The target, a helix-turn-helix transcriptional regulator from Arcobacteraceae: MSNINNTQKLLRANQVAKYLGIGLSTVWLYAKQGKITPIKLSHRVTAFYLDEINKKFGIDEVEKSLNGGAL

The starting binder, an antibody Fv: VH: QVQLQQPGAELVMPGASVKLSCKASGYTSTDDTMHWVKQRPGEGLEWIGEISPYKGDTNDNQKFKGKATLTVDKSSSTAYMQLSSLTSEDSAVYYCARDRWLTGGPFVIDYWGQGTSVTVSS VL: DIQMTQSPSSLSASLGGKVTITCKASQDIYDALAWYQHKPGKGPRLLIHYASFLQPGIPSRFSGSGSGRDYSFSISNLEPVDIATYYCLQLDGSVTFGAGTKLELK

Structure prediction before any mutation:
């Protein structure tokens, strides 16, 4: 089986809004502007890569992982 | 501004076919999807299927396979639904409705026609 | 297929009052839910899209909320013009209407 590691973690638009602390309409505006890349998973289903969001918004996954404690 | 024009009524015979039209005006888009919705008297709204005016791709409710065939004429901005082998169960109001889809955008079914009343004579 | 359970099937309410209608999806639909008003002889009218966003031109006495599988729609300060049937619609990949809620005045 392929790896299920979060390096390919996908977020739906409402999850991106919550993650970034922004309005949902702003998530769609960012997608339209190319600030985040919409990924078509199937007809009508759009997602976004968590890794891209972290990179583009300056969120340090290493710091976040260390601060988030043990899993 | 955006308008979806449908004929008001169609009277048809059992066993025949009918082709319903939905003419869009007030916008031009090759990416917007047209939906078709059925409502029998006293019943709720029932989704039939959808067709992209750009590529002619369809996504259909399984219940209407073999009953409804969706097509589009891009040059006239008109979507069509053909209903075949008509029975009294097909007597209903049929709506067309547009959804707007942008790359990465939310789906919104925002404009509806007034509906075509199809009566299958007994 | 995603099933949508809309409740109640009918409501009777007083002018100036408030009503709440719910829709429950058989799985998470990620807020891909809309609310429609439908009056006889007219096409359905979009009120709320993506669970909670009011369509331009719709009065603020209409509201929507919810997430995951559970969604609610409310009308406050009911007016005679609000007599209609209301439907939820999910659009997460597939398209499914709720069964509808007929609103009547007392």
């Amino acid at each position: 089986m392929s790896n299920i590691n979060n390096t390919q973690k996908l977020l739906r638009a409402n999850q991106v809004a919550k993650y970034l602390g922004i309005g949902l309409s702003t998530v769609w505006l960012y997608a339209k502007q190319g600030k985040i890349t919409p990924i078509k998973l199937s007809h009508r289903v759009t997602a976004f890569y968590l890794d891209e969001i972290n990179k583009k918004f300056g969120i340090d996954e290493v710091e976040k992982s260390l601060n988030g404690g043990a899993l | 501004q955006v308008q979806l024009q449908q004929p008001g009524a169609e009277l048809v015979m059992p066993g025949a076919s009918v082709k319903l039209s939905c003419k869009a005006s007030g916008y031009t888009s090759t990416d917007d999807t047209m939906h078709w919705v059925k409502q029998r008297p006293g019943e709720g709204l029932e989704w039939i299927g959808e067709i992209s005016p750009y590529k002619g791709d369809t996504n259909d409710n399984q219940k209407f396979k073999g009953k409804a065939t969706l097509t589009v004429d891009k040059s006239s901005s008109t979507a069509y639904m053909q209903l075949s082998s008509l029975t009294s169960e097909d007597s209903a109001v049929y709506y067309c409705a547009r959804d707007r889809w942008l790359t990465g955008g939310p789906f919104v079914i925002d404009y509806w026609g007034q509906g075509t009343s199809v009566t299958v004579s007994s | 297929d995603i099933q949508m359970t809309q409740s109640p099937s009918s409501l009777s309410a007083s002018l100036g009052g408030k009503v709440t209608i719910t829709c429950k999806a058989s799985q998470d639909i990620y807020d891909a839910l809309a609310w429609y008003q439908h009056k006889p002889g007219k096409g359905p009218r979009l009120l709320i899209h993506y669970a909670s966003f009011l369509q331009p031109g719709i009065p603020s006495r209409f509201s929507g909320s919810g997430s995951g599988r559970d969604y609610s729609f409310s009308i406050s300060n009911l007016e005679p013009v609000d007599i209609a049937t209301y439907y939820c619609l999910q659009l997460d990949g597939s398209v499914t209407f709720g069964a509808g809620t007929k609103l009547e005045l007392k």

The site combines helical residues, including Asn14, Leu24, Trp28 and Lys32, with Val45 and Thr46 on a strand and Arg12, His43 and Arg44 in loops. Target residues carry no prefix here. Antibody residues take H: or L: for the heavy or light chain, numbered sequentially along each. All structures and binding outcomes come from computer prediction, not measurement.

At the start, Arg44 forms salt bridges with H:Glu50 and H:Asp99, and Arg12 pairs with L:Asp92. H:Pro106 rests against Trp28, while L:Tyr50 and L:Phe53 cover Leu24.

Suppose someone swaps in H:p.Phe107Tyr. Is that an upgrade for predicted binding? Yes, an upgrade, and this design becomes the current lead. The CDR-H3 ring lies against Arg44 before and after, now with a hydroxyl that may suit such polar surroundings. Elsewhere, L:Tyr50 reaches Trp28 and the backbone of L:Gly93 hydrogen-bonds to Arg44, so the benefit may be partly indirect.

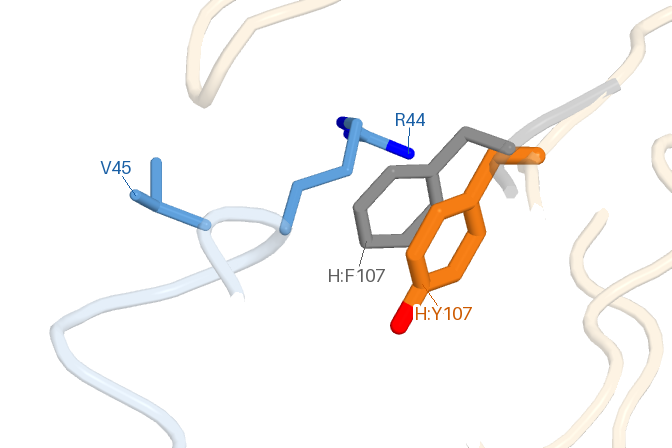
H:p.Phe107Tyr beside Arg44 and Val45, with the old side chain in gray, the new one in orange and target residues in blue. Only one of the repeated predictions is pictured each time, with dashes for its possible hydrogen bonds; the text follows the consensus of the predictions, so the two can differ.

Would H:p.Thr33Gln be a gain or a loss for binding? A predicted gain, and it is carried forward. Threonine at this CDR-H1 position has no lasting contact with the target, whereas the longer glutamine reaches His43. H:Tyr107 also meets that histidine, whose hydrogen bond passes from H:Glu50 to H:Asp99. Enclosing His43 more fully is a plausible source of the improvement.

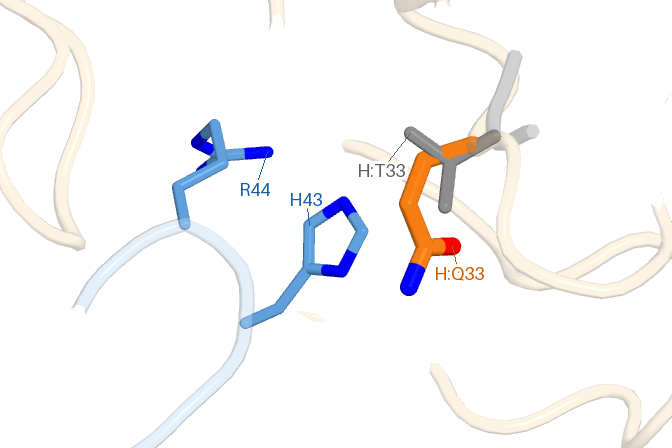
H:p.Thr33Gln with His43 and Arg44, the old binder overlaid on the new pose.

What verdict would you give L:p.Phe53Ile? Strongly unfavourable: predicted binding falls a long way, and the lead stands. In the current lead, this CDR-L2 phenylalanine spans Leu24 and Trp28. Isoleucine touches Leu24 and Ser25 but misses the tryptophan, and the salt bridge from H:Asp99 to Arg44 disappears too. In this setting, a branched side chain seems a poor stand-in for a flat ring.

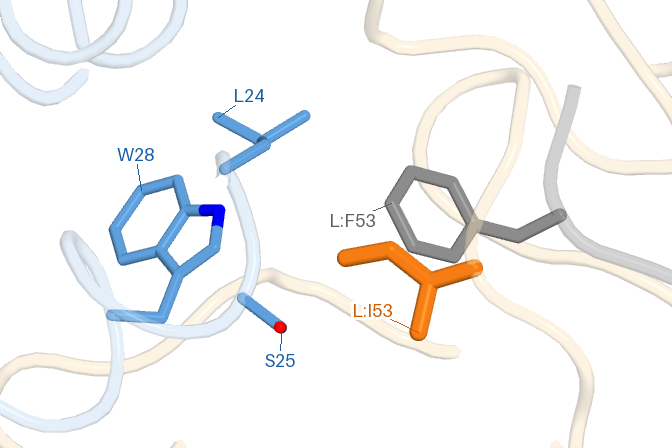
L:p.Phe53Ile near Leu24, Ser25 and Trp28.

Say H:p.Gly104Tyr goes in. Does modelled binding get an upgrade? No, a downgrade, so glycine stays. The CDR-H3 glycine grazes Trp28 and Lys32, and tyrosine, for all its size, only brushes Trp28. Meanwhile L:Tyr50 and L:Phe53 both lose that tryptophan, and the His43 hydrogen bond returns from H:Asp99 to H:Glu50. The new ring apparently disturbs its neighbours while adding little of its own.

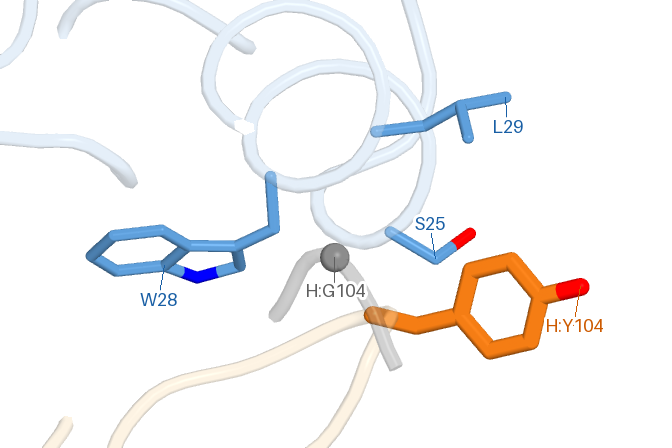
H:p.Gly104Tyr with Ser25, Trp28 and Leu29, the old binder overlaid on the new pose.

Is L:p.Phe53Val a gain or a loss? A large loss in predicted binding, and it is dropped. Valine holds neither Leu24 nor Trp28, probably because it is too short. L:Tyr50 also slips off Trp28, and His43 loses H:Asp99 and H:Tyr107 while regaining H:Glu50.

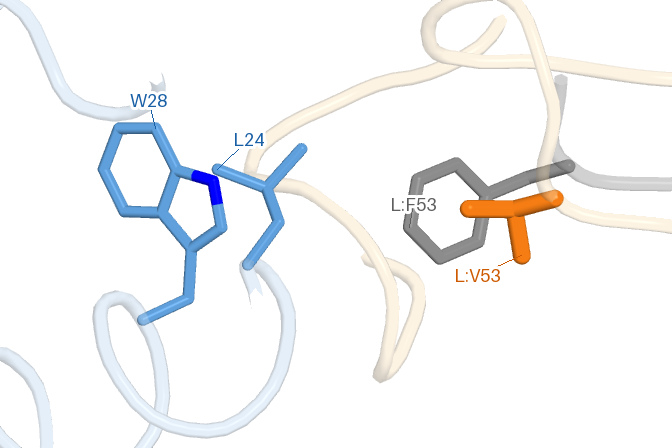
L:p.Phe53Val beside Leu24 and Trp28.

What is the verdict on H:p.Asp99Glu? Favourable: computed binding goes up, making this the current lead. Aspartate in CDR-H3 hydrogen-bonds to His43 and forms a salt bridge with Arg44. Glutamate keeps the bridge and also lies along the arginine, leaving the His43 bond to H:Glu50, while H:Tyr107 lets go of the histidine. The extra methylene may let the same charge meet Arg44 more comfortably.

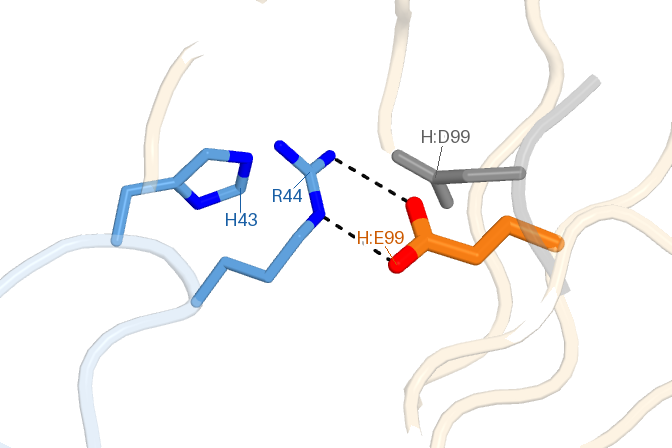
H:p.Asp99Glu with His43 and Arg44.

Suppose the substitution is L:p.Leu91Phe. Is an upgrade predicted? No, more of a wash, and the lead is unchanged. Either side chain at this CDR-L3 position sits against Arg44. H:Trp101 picks up Trp28 and Lys32, but L:Phe53 leaves Trp28 and H:Glu99 no longer lies along Arg44. These shifts may simply cancel.

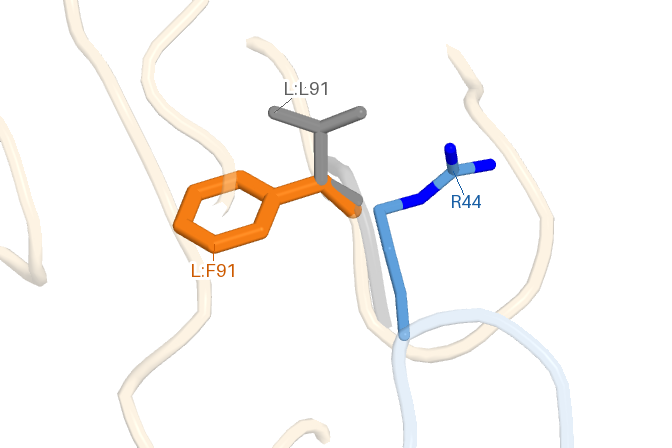
L:p.Leu91Phe next to Arg44.

Would L:p.Leu91Asp bring a gain or a loss? A heavy predicted loss, so leucine remains. Aspartate keeps the contact with Arg44 and even adds a salt bridge, but the arginine loses its backbone bond to L:Gly93 and its snug fit with H:Glu99. With acidic partners already around Arg44, another carboxylate may crowd like charges together and be costly to strip of water. A new salt bridge is not automatically an asset.

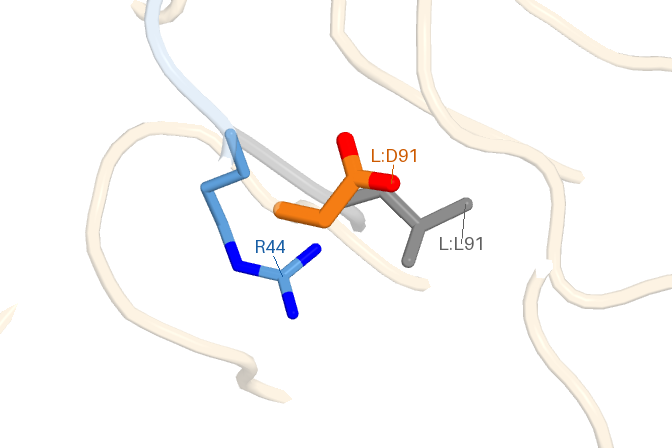
L:p.Leu91Asp next to Arg44.

How would you judge H:p.Gly104Asn + L:p.Asp31Gly + L:p.Tyr50His? Unfavourable: predicted binding goes down, and none is kept. Asparagine, like the glycine before it, only skims the surface around Trp28. In CDR-L1, glycine retains just a trace of the aspartate's contact with Asn14, and in CDR-L2, histidine gives up the tyrosine's hold on Leu24 and Trp28. His43 trades H:Glu50 for H:Glu99 and H:Tyr107. Thinner light-chain coverage could explain the decline, but no single substitution can be blamed.

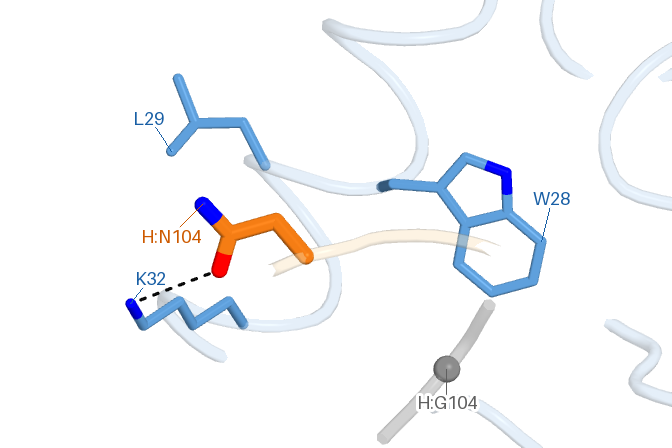
H:p.Gly104Asn with Trp28, Leu29 and Lys32, the old binder overlaid on the new pose.

Suppose L:p.Phe53Val goes into the lead now that it carries H:Glu99. Is that an upgrade? No, a predicted downgrade, though milder than before, and phenylalanine stays. Valine again loses both Leu24 and Trp28. A new hydrogen bond from the H:Gly104 backbone to Thr46 does not appear to make up the difference.

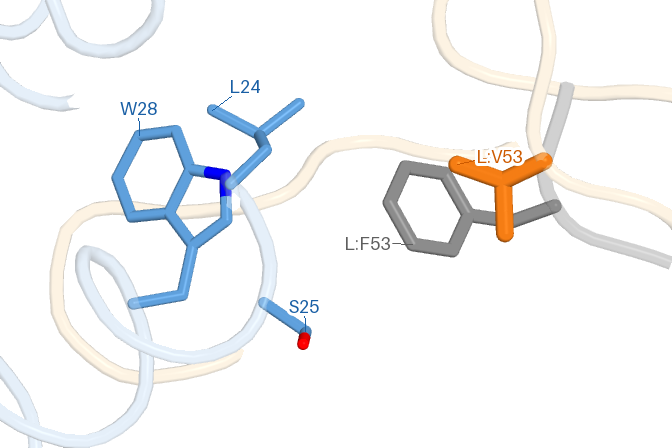
L:p.Phe53Val with Leu24, Ser25 and Trp28.

Would H:p.Gly104Pro be a gain or a loss? Neither one, by the prediction, so the lead holds. Proline turns glycine's glancing contacts into firmer ones with Ala31 and Lys32, and His43 again exchanges H:Glu50 for H:Glu99 and H:Tyr107. However, L:Tyr50 and L:Phe53 come away from Trp28, as they do with tyrosine here. Proline may differ in earning enough contact to offset that cost.

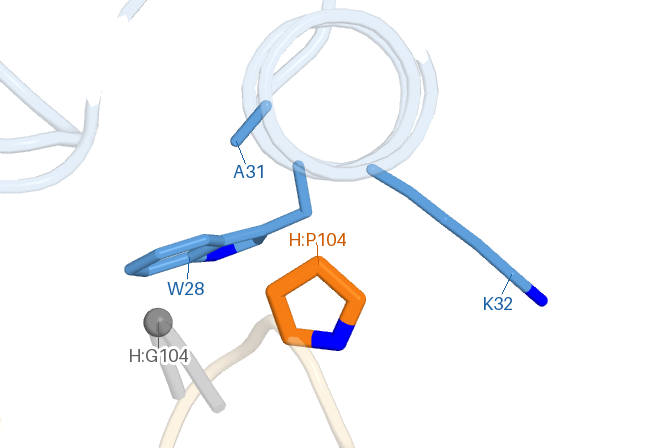
H:p.Gly104Pro near Trp28, Ala31 and Lys32.

What verdict does H:p.Leu102Gly + L:p.Phe53Ile + L:p.Leu91Phe earn? Favourable: predicted binding rises, and the trio enters the current lead. Neither leucine nor glycine at H:102 in CDR-H3 engages the target. L:Ile53 gives up Leu24 and Trp28 and just brushes Ser25, while L:Phe91 loosens the contact with Arg44, as does H:Glu99. In return, H:Trp101 settles against Trp28 and Lys32, and H:Asn59 hydrogen-bonds to His43.

On earlier leads, the isoleucine alone fares badly and the phenylalanine alone is neutral. Perhaps a more flexible CDR-H3 lets H:Trp101 take over from the lost L:53 ring, but the glycine is never tested alone, so the credit belongs to the combination.

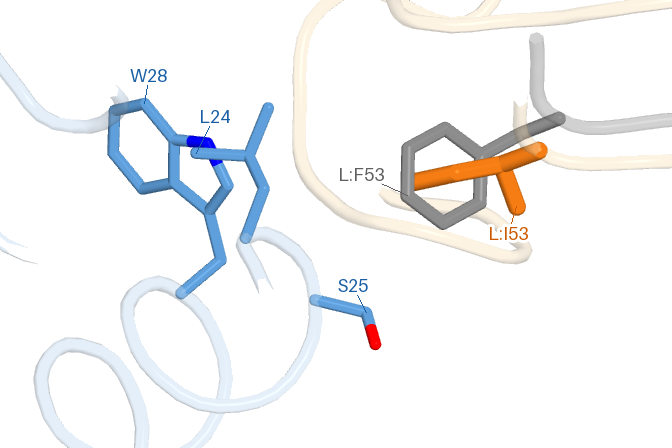
L:p.Phe53Ile with Leu24, Ser25 and Trp28.

Say someone introduces L:p.Asp92Leu. Is it an upgrade for binding? No, a steep predicted downgrade, and it is set aside. This CDR-L3 aspartate forms a salt bridge with Arg12, which uncharged leucine cannot supply. The antibody can no longer be placed reliably on the target, so the new contacts are unknown.

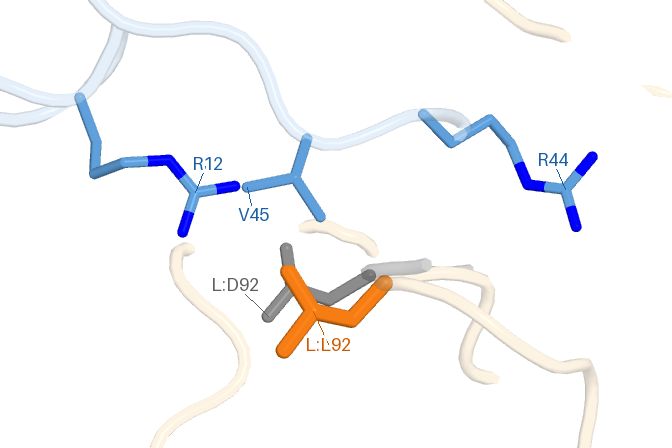
L:p.Asp92Leu with Arg12, Arg44 and Val45, the variant overlaid on the earlier design's pose.

Is L:p.Asp92Thr a gain or a loss? A large predicted loss, again without a trustworthy binding arrangement, so aspartate stays. Threonine is small and can hydrogen-bond, but it has no charge to offer Arg12. Taken with the leucine result, this suggests that the position needs the carboxylate and that polarity alone is not enough.

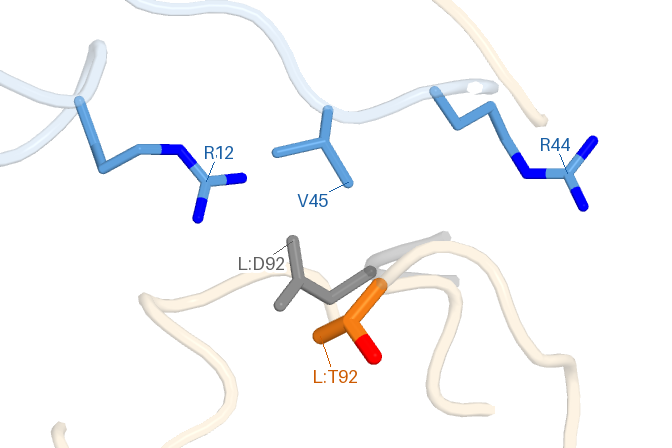
L:p.Asp92Thr with Arg12, Arg44 and Val45, the variant overlaid on the earlier design's pose.

What verdict would you give H:p.Pro106Thr? Very unfavourable: expected binding drops sharply, and the lead is retained. Proline presses against Trp28, while the threonine design's position on the target is too uncertain to read. Proline both restrains the backbone and presents a ring that fits well against aromatic faces, so CDR-H3 may lose shape and contact together.

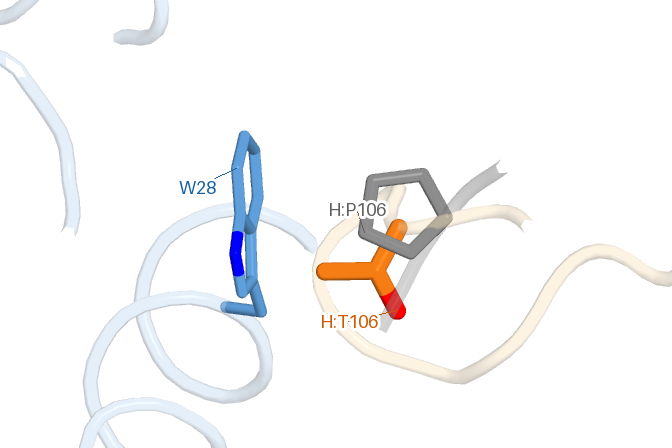
H:p.Pro106Thr beside Trp28, the variant overlaid on the earlier design's pose.

The best design overall carries H:p.Thr33Gln + H:p.Asp99Glu + H:p.Leu102Gly + H:p.Phe107Tyr + L:p.Phe53Ile + L:p.Leu91Phe. It is predicted to bind far better than the starting antibody, with a confidently modelled interface.

Its sequence: VH: QVQLQQPGAELVMPGASVKLSCKASGYTSTDDQMHWVKQRPGEGLEWIGEISPYKGDTNDNQKFKGKATLTVDKSSSTAYMQLSSLTSEDSAVYYCARERWGTGGPYVIDYWGQGTSVTVSS VL: DIQMTQSPSSLSASLGGKVTITCKASQDIYDALAWYQHKPGKGPRLLIHYASILQPGIPSRFSGSGSGRDYSFSISNLEPVDIATYYCLQFDGSVTFGAGTKLELK

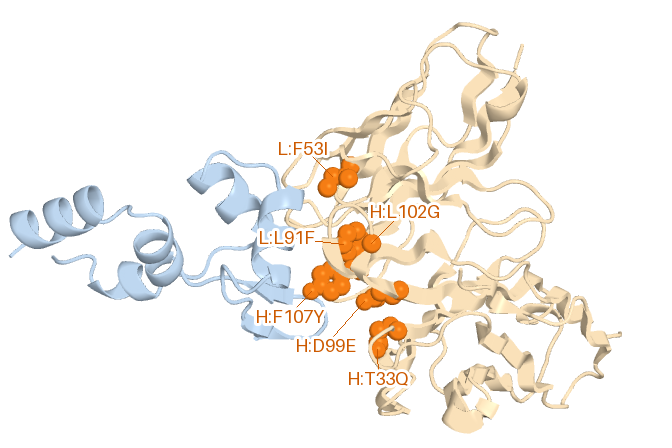
The whole final complex, with the target in pale blue, the binder in pale orange and side chains that differ from the start as orange spheres.

For this target, the predictions favor well-placed acids facing its arginines: L:Asp92 for Arg12, and H:Glu50 with the longer acid at H:99 for Arg44, backed by the L:Gly93 backbone. His43 suits polar side chains that reach it, namely H:Gln33, H:Glu50 and H:Asn59. Trp28 draws rings: H:Pro106, H:Trp101, L:Tyr50, which also covers Leu24, and H:Tyr107, which also lies against Arg44 and hydrogen-bonds to Thr46. L:Tyr30 and L:Asp31 complete the interface at Arg12 and Asn14.

The predictions argue against removing the charge at L:92, putting threonine in place of H:Pro106, adding an acid at L:91 where a hydrophobic residue serves, or placing a bulky aromatic at H:104. They also discourage shrinking L:Phe53 on its own, since that change appears in an improved design only alongside others, with H:Trp101 covering Trp28.